Student: The target is a DUF488 family protein: MIRLKRIYEEPSKEDGFRILVERIWPRGLTKERAAVDLWLKDIAPSPELREWFGHEPARWKQFCERYWAELERKQDLINLLRQKSKEGTITLV

The starting minibinder is: QSEEEELEEDIDELMETIKEIAKEIEKIDNAEAIIAFKRLIIQLKIIFAITAASGNVSDLKEALKDFKKLVKEYKEEFKEALEEEEEEEEEEQ

Here is the predicted structure of the unmutated complex.
């Protein structure tokens, strides 16, 4: 099963395997409080894509398209997440 | 199939909500709002990538329920920020 939570929301046993999908560690959280089991930096948008998007929300449609293309080239990471979801609950934070 | 029709309707509603959020973010020009919106898009695309490979409609439906909750929380947070900014602008005029 695949769940979604905000990283700042309190962890729960029901979260199962907790995966952080951000490139930068969340501000003000220790490892113990975040309870992240896997920090998967490489699935996050590339630094180049992040820089291009910046603070321009009007680019959100192109951001979606370009990020989708990046994910298509990261099938090993997608397969890792899919396999984890078959083993139990995973929560993307 | 009934499950596929419900999923398609859920996706359509979600895409409309995302369009509304994008318009509001363009007006506000708030960095925290833009960052949070980007996180929503990242989580959504990862879910689509995982479930597209498996074809698991049930996992996608459950994850979209969580995503809808995150979107509502996001809108509530920015609704308050919007009201504060509008009040400040009116006082300055």
């Amino acid at each position: 099963m695949i769940r979604l939570k905000r990283i700042y929301e309190e962890p729960s046993k029901e979260d199962g395997f907790r995966i952080l999908v951000e490139r930068i560690w969340p501000r003000g959280l220790t490892k113990e409080r975040a309870a992240v089991d896997l920090w998967l930096k490489d699935i996050a948008p590339s630094p180049e894509l992040r820089e291009w998007f910046g603070h321009e929300p009007a680019r959100w449609k192109q951001f979606c398209e370009r990020y989708w293309a990046e994910l298509e080239r990261k099938q090993d990471l997608i397969n890792l997440l899919r396999q984890k979801s078959k083993e139990g609950t995973i929560t993307l934070v | 199939q009934s499950e596929e029709e419900e999923l398609e309707e859920d996706i359509d509603e979600l895409m409309e909500t995302i369009k509304e959020i994008a318009k509001e973010i363009e007006k506000i020009d708030n960095a925290e709002a833009i960052i949070a919106f980007k996180r929503l898009i990242i989580q959504l695309k990862i879910i689509f990538a995982i479930t597209a490979a498996s074809g698991n409609v049930s996992d996608l439906k459950e994850a979209l329920k969580d995503f809808k909750k995150l979107v509502k929380e996001y809108k509530e947070e920015f609704k308050e920020a919007l009201e504060e900014e509008e009040e400040e602008e009116e006082e300055e005029q």

Tutor: Every structure and outcome here is a model's prediction, not a laboratory measurement.

Student: What does p.Ile47Val + p.Ala49Phe + p.Ile50Gln do? In binder helix 2, Ile47 touches the target's Leu4 and Leu92, Ala49 its Trp68 and Ile78, and Ile50 its Ile2, Leu81 and Arg82.

Tutor: Computed binding goes down sharply, and no reliable placement emerges. Shrinking one side chain, enlarging another and making a third polar probably spoils the fit to this largely hydrophobic patch.

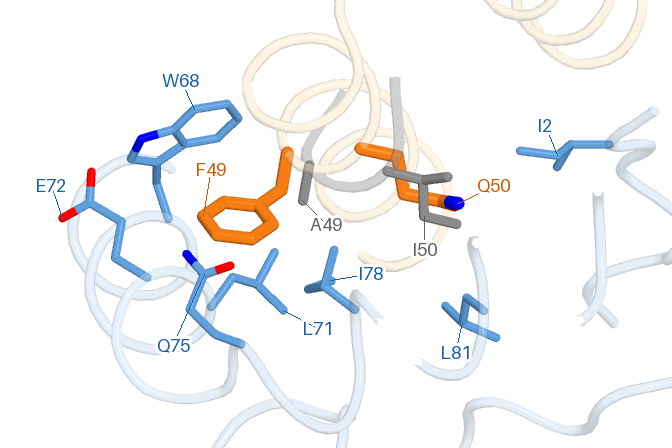
Binder p.Ile50Gln and p.Ala49Phe near target Ile2, Trp68 and Leu81, with old side chains gray, new ones orange and target residues blue. These views use one predicted model apiece and draw its polar contacts as dashes; the discussion ignores those that don't recur across predictions.

Student: And p.Ile46Trp + p.Ser54Asp + p.Asp59Val? Binder Ile46 nestles among target Val21, Ile43, Leu71 and Leu92; Ser54 grazes target Arg82, and Asp59 target Met1 and Ile2.

Tutor: Predicted binding is much weaker. Trp46 hydrogen-bonds to target Tyr67, Asp54 pairs with target Lys86, and Val59 meets target Ile2. But Trp46 loses target Leu92 and binder Gln43 leaves target Leu4 and Lys5, suggesting the ring is too bulky.

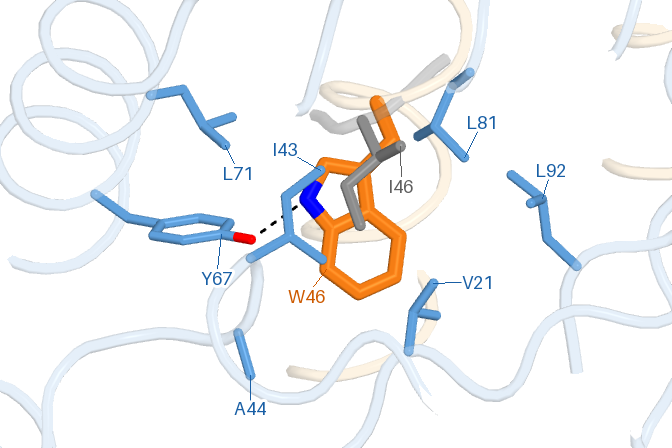
Binder p.Ile46Trp among target Val21, Ile43, Tyr67 and Leu92.

Student: What about p.Asp59Glu + p.Ala63Leu + p.Leu70Glu in helix 3? Asp59 and Ala63 skim the target's first strand, while Leu70 lies against its Leu4, Lys5 and Arg6.

Tutor: This is expected to hurt badly, leaving no dependable bound structure. Despite the positive neighbours, glutamate may be a poor replacement for leucine's nonpolar surface.

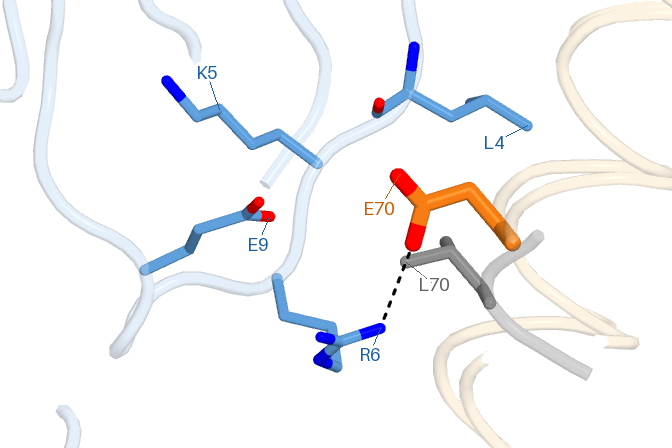
Binder p.Leu70Glu beside target Leu4, Lys5 and Arg6.

Student: Next is p.Ile18Ser + p.Asp66His + p.Glu73Asp + p.Glu77Asp. Ile18 has no lasting contact. Asp66 forms a salt bridge with target Arg3 and a hydrogen bond to target Leu4's backbone; both glutamates pair with target Arg6.

Tutor: Computed binding drops steeply. His66 still touches those residues but makes neither bond, and Asp73 loses its salt bridge, though Asp77 keeps one. Losing these polar anchors is a likely cause.

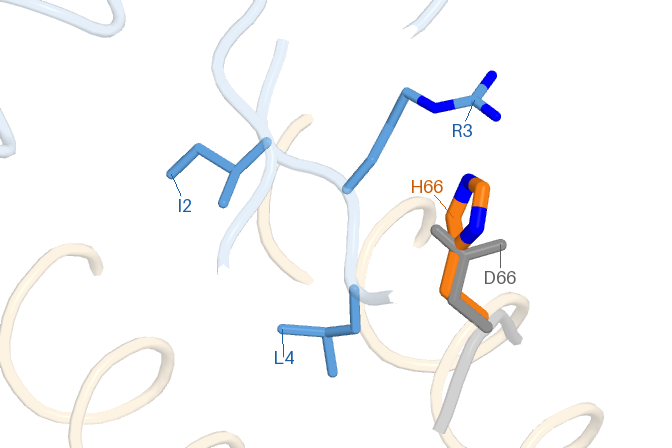
Binder p.Asp66His beside target Arg3 and Leu4.

Student: How does p.Glu26Leu + p.Phe67Glu + p.Glu77Thr fare? These binder residues meet target Pro57, Leu4 and Arg6, respectively.

Tutor: It is predicted to impair binding. Leu26 and Glu67 keep their partners, but Thr77 lets go of target Arg6. That lost charge pair, or a carboxylate against hydrophobic target Leu4, could be responsible.

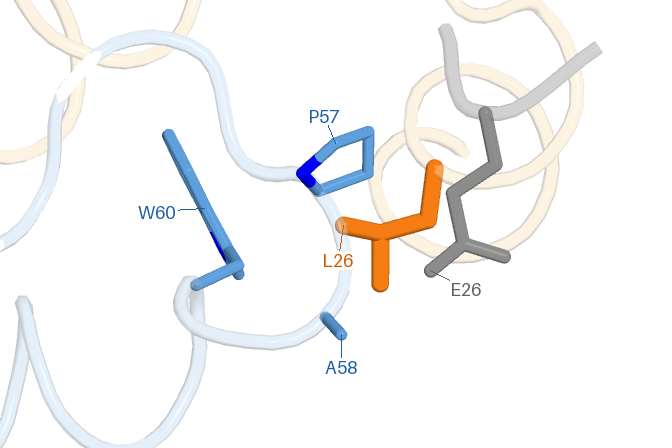
Binder p.Glu26Leu near target Pro57, Ala58 and Trp60.

Student: And p.Ile46Leu + p.Ala49Val + p.Glu77Asp? Ile46 occupies the pocket around target Val21, Ala49 touches target Trp68 and Ile78, and Glu77 pairs with target Arg6.

Tutor: Predicted binding is weaker. Leu46 and Asp77 retain their partners, and Val49 gains a backbone hydrogen bond to target Arg82. However, binder positions 48 and 49 both lose target Trp68, so altered branching may unsettle the helix's fit.

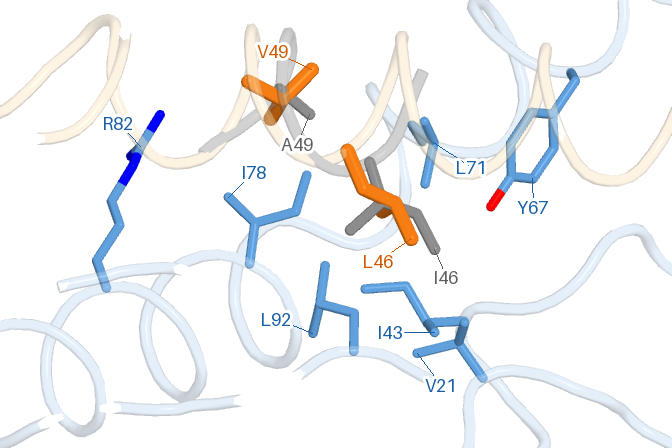
Binder p.Ile46Leu and p.Ala49Val near target Val21, Leu71 and Ile78.

Student: What of p.Glu26Leu + p.Ile41Met + p.Glu77Asp? The glutamates contact target Pro57 and Arg6, while Ile41 rests on target Phe63 and Cys64.

Tutor: Computed binding is essentially unchanged, so the baseline stays. Met41 switches to target Trp60, perhaps an even hydrophobic trade. Leu26 and Asp77 keep their contacts and seem tolerated, pointing to their companions in the earlier designs.

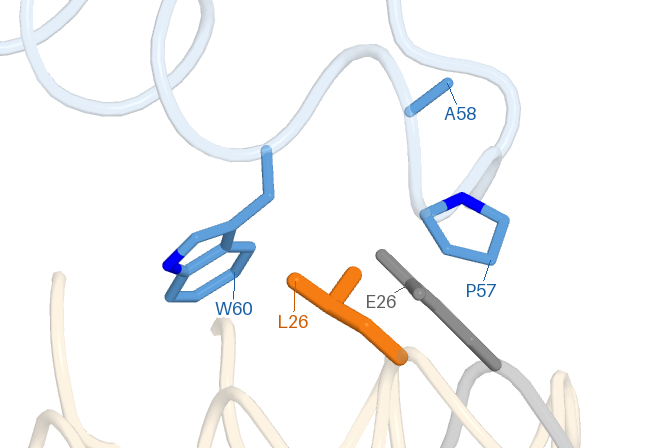
Binder p.Glu26Leu beside target Pro57 and Trp60.

Student: Consider p.Arg39Asn + p.Ile41Tyr + p.Ile42Trp + p.Gln43Tyr. Arg39 pairs with target Glu22, Ile41 touches target Phe63 and Cys64, Ile42 target Pro45 and Tyr67, and Gln43 bonds to target Lys5's backbone.

Tutor: It is expected to hurt considerably. The rings reach further, with Tyr43 hydrogen-bonding to target Glu22 and Val93, but the salt bridge and the Lys5 bond disappear. Extra contacts may not compensate for crowding and lost polar partners.

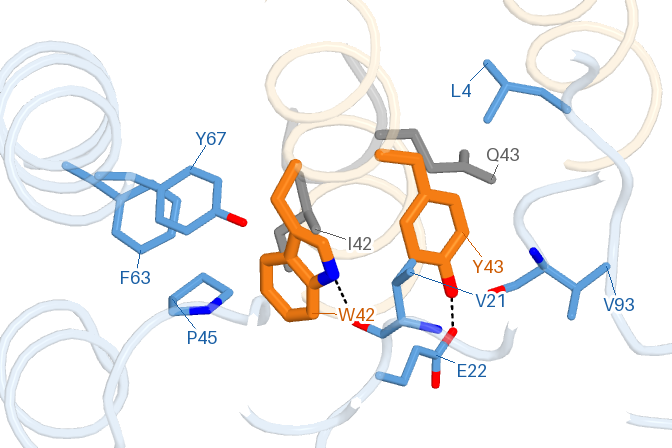
Binder p.Gln43Tyr and p.Ile42Trp near target Glu22, Pro45, Tyr67 and Val93.

Student: And p.Ile34Thr + p.Lys38Ile + p.Ile41Leu + p.Glu77Asp? Ile34 touches target Phe53, His55 and Pro57; Lys38 touches target Phe53 and Phe63, near target Arg50. Ile41 meets target Phe63 and Cys64, and Glu77 target Arg6.

Tutor: Predicted binding is far weaker, with no trustworthy arrangement. Polar threonine could undermine packing at 34, but no substitution can be singled out.

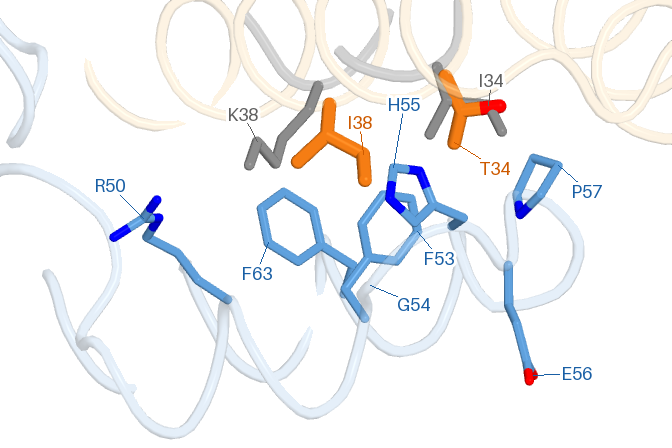
Binder p.Lys38Ile and p.Ile34Thr, overlaid on the baseline's pose, near target Arg50, Phe53 and Pro57.

Student: What happens with p.Ile46Lys + p.Phe48Leu + p.Asp66Arg + p.Leu70Phe? Ile46 fills the target's hydrophobic pocket, Phe48 touches its Trp68, Asp66 pairs with its Arg3, and Leu70 covers its Leu4 through Arg6.

Tutor: Computed binding goes down heavily, and the binder shifts. Lys46 abandons much of the pocket for target Glu22, and Leu48 loses contact. Arg66 pairs with target Glu9 but sits near positive target Arg3. Both new charges look ill suited.

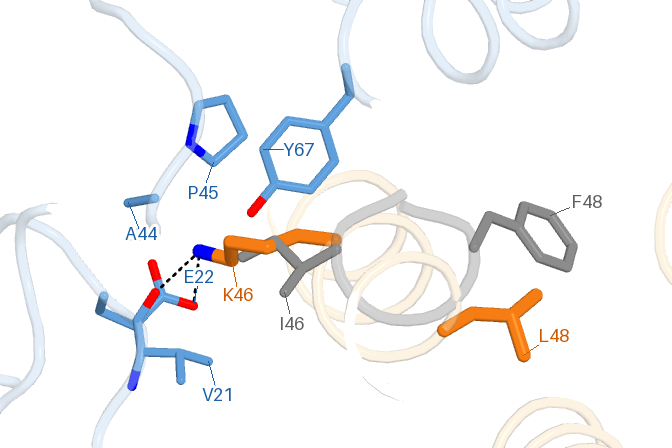
Binder p.Ile46Lys and p.Phe48Leu near target Val21, Glu22 and Tyr67, with the old binder overlaid on the new pose.

Student: And p.Lys38Met + p.Ala49Glu + p.Leu70Glu + p.Glu73Asp? Lys38 contacts target Phe53 and Phe63, Ala49 target Trp68 and Ile78, and Leu70 and Glu73 both reach target Arg6.

Tutor: The set is predicted to impair binding severely, and placement is uncertain. As with the earlier Glu70 design, putting acid where nonpolar residues packed may be costly.

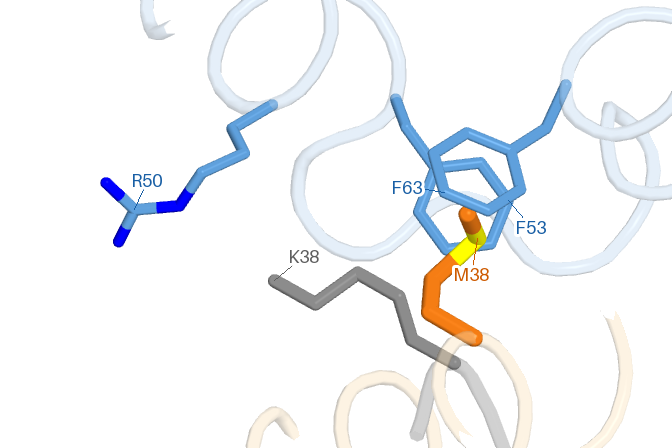
Binder p.Lys38Met, overlaid on the baseline's pose, near target Arg50, Phe53 and Phe63.

Student: What about p.Met15Glu + p.Lys19Asp + p.Glu26Gln in helix 1? Only Glu26 has a persistent contact, with target Pro57.

Tutor: Computed binding goes up, and this becomes the baseline. Glu15 and Asp19 both meet target Trp60, Asp19 with a hydrogen bond. Gln26 bonds to target Glu56 and the backbone of target Ala58. Unlike glutamate, its amide can donate hydrogen bonds, which plausibly suits this loop, though the credit is shared.

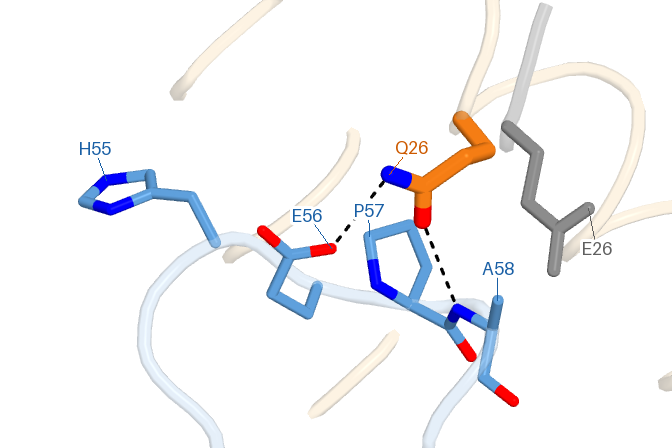
Binder p.Glu26Gln beside target Glu56, Pro57 and Ala58.

Student: From there, p.Lys45Ile + p.Ala52Glu + p.Leu70Ile? Lys45 lies on target Cys64 and Tyr67, Ala52 brushes target Trp68, and Leu70 touches target Leu4 and Lys5.

Tutor: Predicted binding is weaker. Ile45 keeps its partners, Glu52 presses against target Trp68, and Ile70 adds target Arg6. Binder Gln43 trades its bonds to the target's Lys5 and Leu92 backbone for one to Val93, possibly signalling a poorer fit.

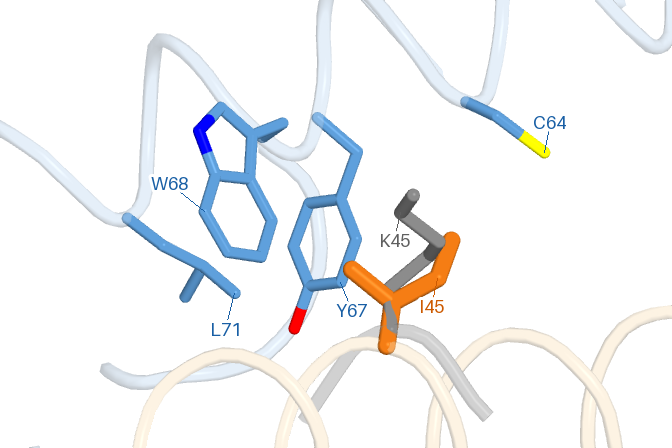
Binder p.Lys45Ile near target Cys64, Tyr67 and Trp68.

Student: And p.Ile50Leu + p.Asp66Ala + p.Leu70Phe? Ile50 contacts target Ile2, Leu81 and Arg82, Asp66 bonds to target Arg3 and Leu4, and Leu70 touches target Leu4 and Lys5.

Tutor: These are expected to hurt greatly. Leu50 adds target Ile78 and Phe70 adds target Arg6, but Ala66 holds nothing and binder Glu73 loses its salt bridge. Again, removing the aspartate is a plausible cause.

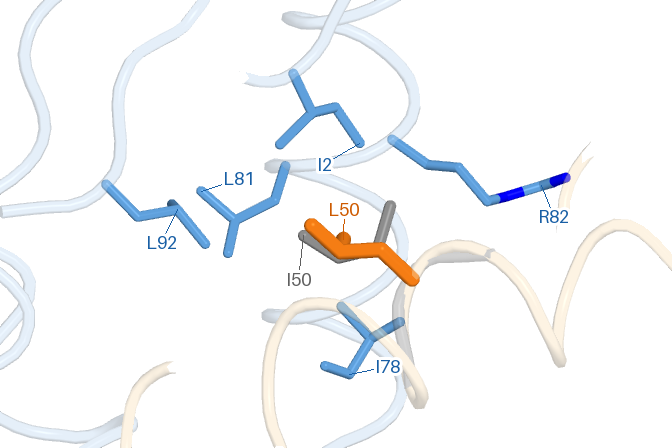
Binder p.Ile50Leu among target Ile2, Ile78, Leu81 and Arg82.

Student: How about p.Asp19Asn + p.Phe37Arg + p.Leu70His? Asp19 bonds to target Trp60, Phe37 touches target Phe53, Pro57 and Trp60, and Leu70 target Leu4 and Lys5.

Tutor: Computed binding falls a long way. His70 bonds to target Leu4's backbone, but Asn19 disengages and Arg37 keeps only target Trp60. The target's cluster of rings probably prefers phenylalanine to a charged chain.

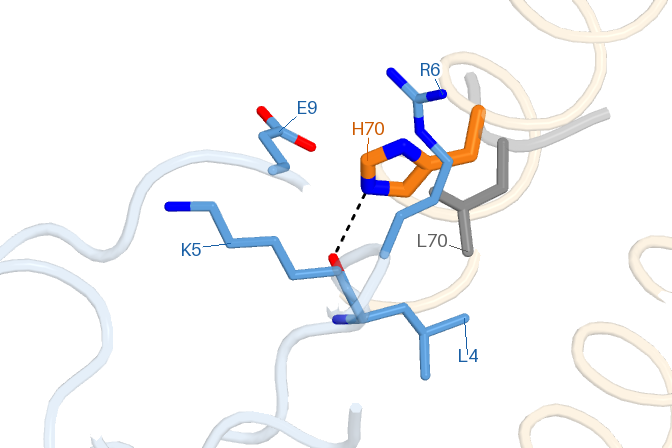
Binder p.Leu70His beside target Leu4, Lys5 and Arg6.

Student: And p.Ala22Leu + p.Gln26Ile + p.Lys38Gly + p.Ile50Tyr? Ala22 touches target Pro57 and Trp60, Gln26 bonds to that loop, Lys38 contacts target Phe53 and Gly54, and Ile50 target Ile2, Leu81 and Arg82.

Tutor: The combination is predicted to impair binding. Tyr50 gains a hydrogen bond to target Ser85, but Leu22 loses target Pro57, Ile26 cannot make glutamine's bonds, and Gly38 leaves target Phe53. Glycine may also loosen the helix.

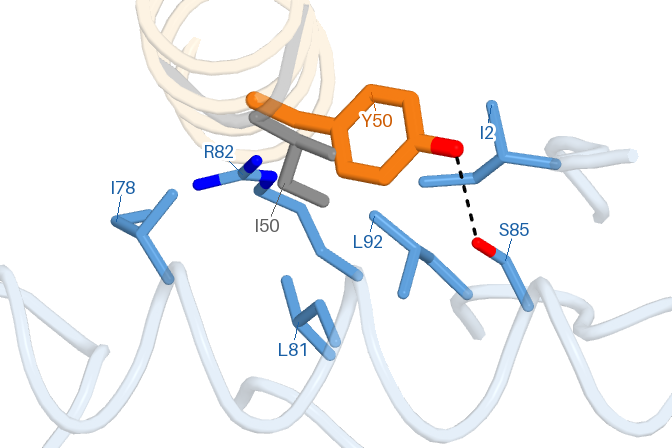
Binder p.Ile50Tyr near target Ile2, Arg82 and Ser85.

Student: What does p.Glu32Asp + p.Lys38Ile + p.Lys45Ile + p.Glu92Asn do? Neither glutamate holds the target. Lys38 touches its Phe53 and bonds to its Gly54 backbone; Lys45 lies on its Cys64 and Tyr67.

Tutor: Predicted binding is stronger, giving a new baseline. Asp32 pairs with target Arg27, and binder Glu15 with target Lys61. Ile38 rests against target Arg50 and Phe53, Ile45 keeps its partners, and Asn92 stays free. Isoleucine may suit these aromatic surroundings better than lysine. Both isoleucines also appeared in designs predicted to be weaker, so their companions matter.

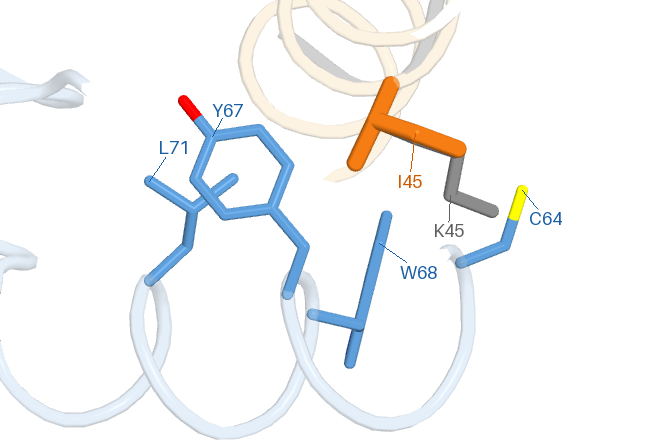
Binder p.Lys45Ile beside target Cys64, Tyr67 and Leu71.

Student: Then p.Glu16Lys + p.Asp19Lys + p.Phe48Leu + p.Leu70Met? Glu16 is free, Asp19 bonds to target Trp60, Phe48 grazes target Trp68, and Leu70 covers target Leu4 through Arg6.

Tutor: Computed binding goes down. Leu48 and Met70 keep similar contacts, but Lys19 touches target Trp60 without bonding, and binder Gln26 loses its bonds to the target's backbone. Helix 1 probably loses some grip.

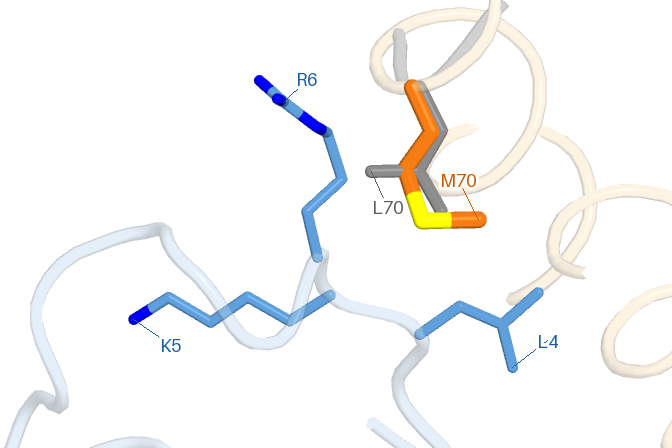
Binder p.Leu70Met beside target Leu4, Lys5 and Arg6.

Student: And p.Gln43Lys + p.Ala49Lys + p.Asp59Thr? Gln43 bonds to the target's backbone at Lys5 and Leu92, Ala49 touches its Trp68 and Ile78, and Asp59 skims its Met1 and Ile2.

Tutor: Predicted binding stays about level, so these are not kept. Lys43 loses those bonds, while Thr59 meets target Ile2. Lys49 retains alanine's contacts and adds target Leu71, a salt bridge to target Glu72 and a backbone bond to target Arg82. Gains and losses may cancel.

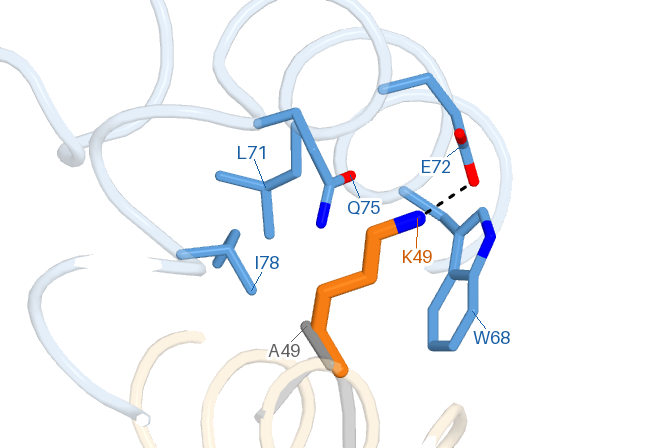
Binder p.Ala49Lys near target Trp68, Leu71 and Glu72.

Student: Which design is best overall?

Tutor: The one carrying p.Met15Glu + p.Lys19Asp + p.Glu26Gln + p.Glu32Asp + p.Lys38Ile + p.Lys45Ile + p.Glu92Asn, whose interface is confidently predicted: QSEEEELEEDIDELEETIDEIAKEIQKIDNADAIIAFIRLIIQLIIIFAITAASGNVSDLKEALKDFKKLVKEYKEEFKEALEEEEEEEEENQ

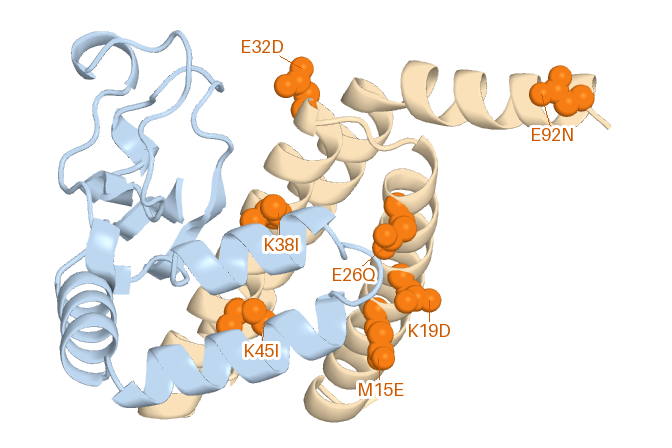
The final complex, target pale blue and binder pale orange, with side chains that differ from the start as orange spheres.

Student: So what does this target want?

Tutor: The predictions favor a hydrophobic face on binder helix 2: Phe37 and isoleucines 38, 41, 42 and 45 along the target's Phe53, Trp60, Phe63 and Tyr67, then isoleucines 46, 47 and 50 against its Val21, Leu4 and Ile2. On helix 3, they favor Asp66 for target Arg3 and the Leu4 backbone, with Leu70 alongside.

Around that core, they favor matched polar partners: binder Glu15 for target Lys61, Asp19 for target Trp60, Gln26 for the loop around target Pro57, Asp32 for target Arg27, and Arg39 for target Glu22.

They disfavor large rings at binder positions 41 to 43, bulk or charge at 46, and replacing Asp66 or Leu70. Because substitutions always come in groups here, each preference remains an inference.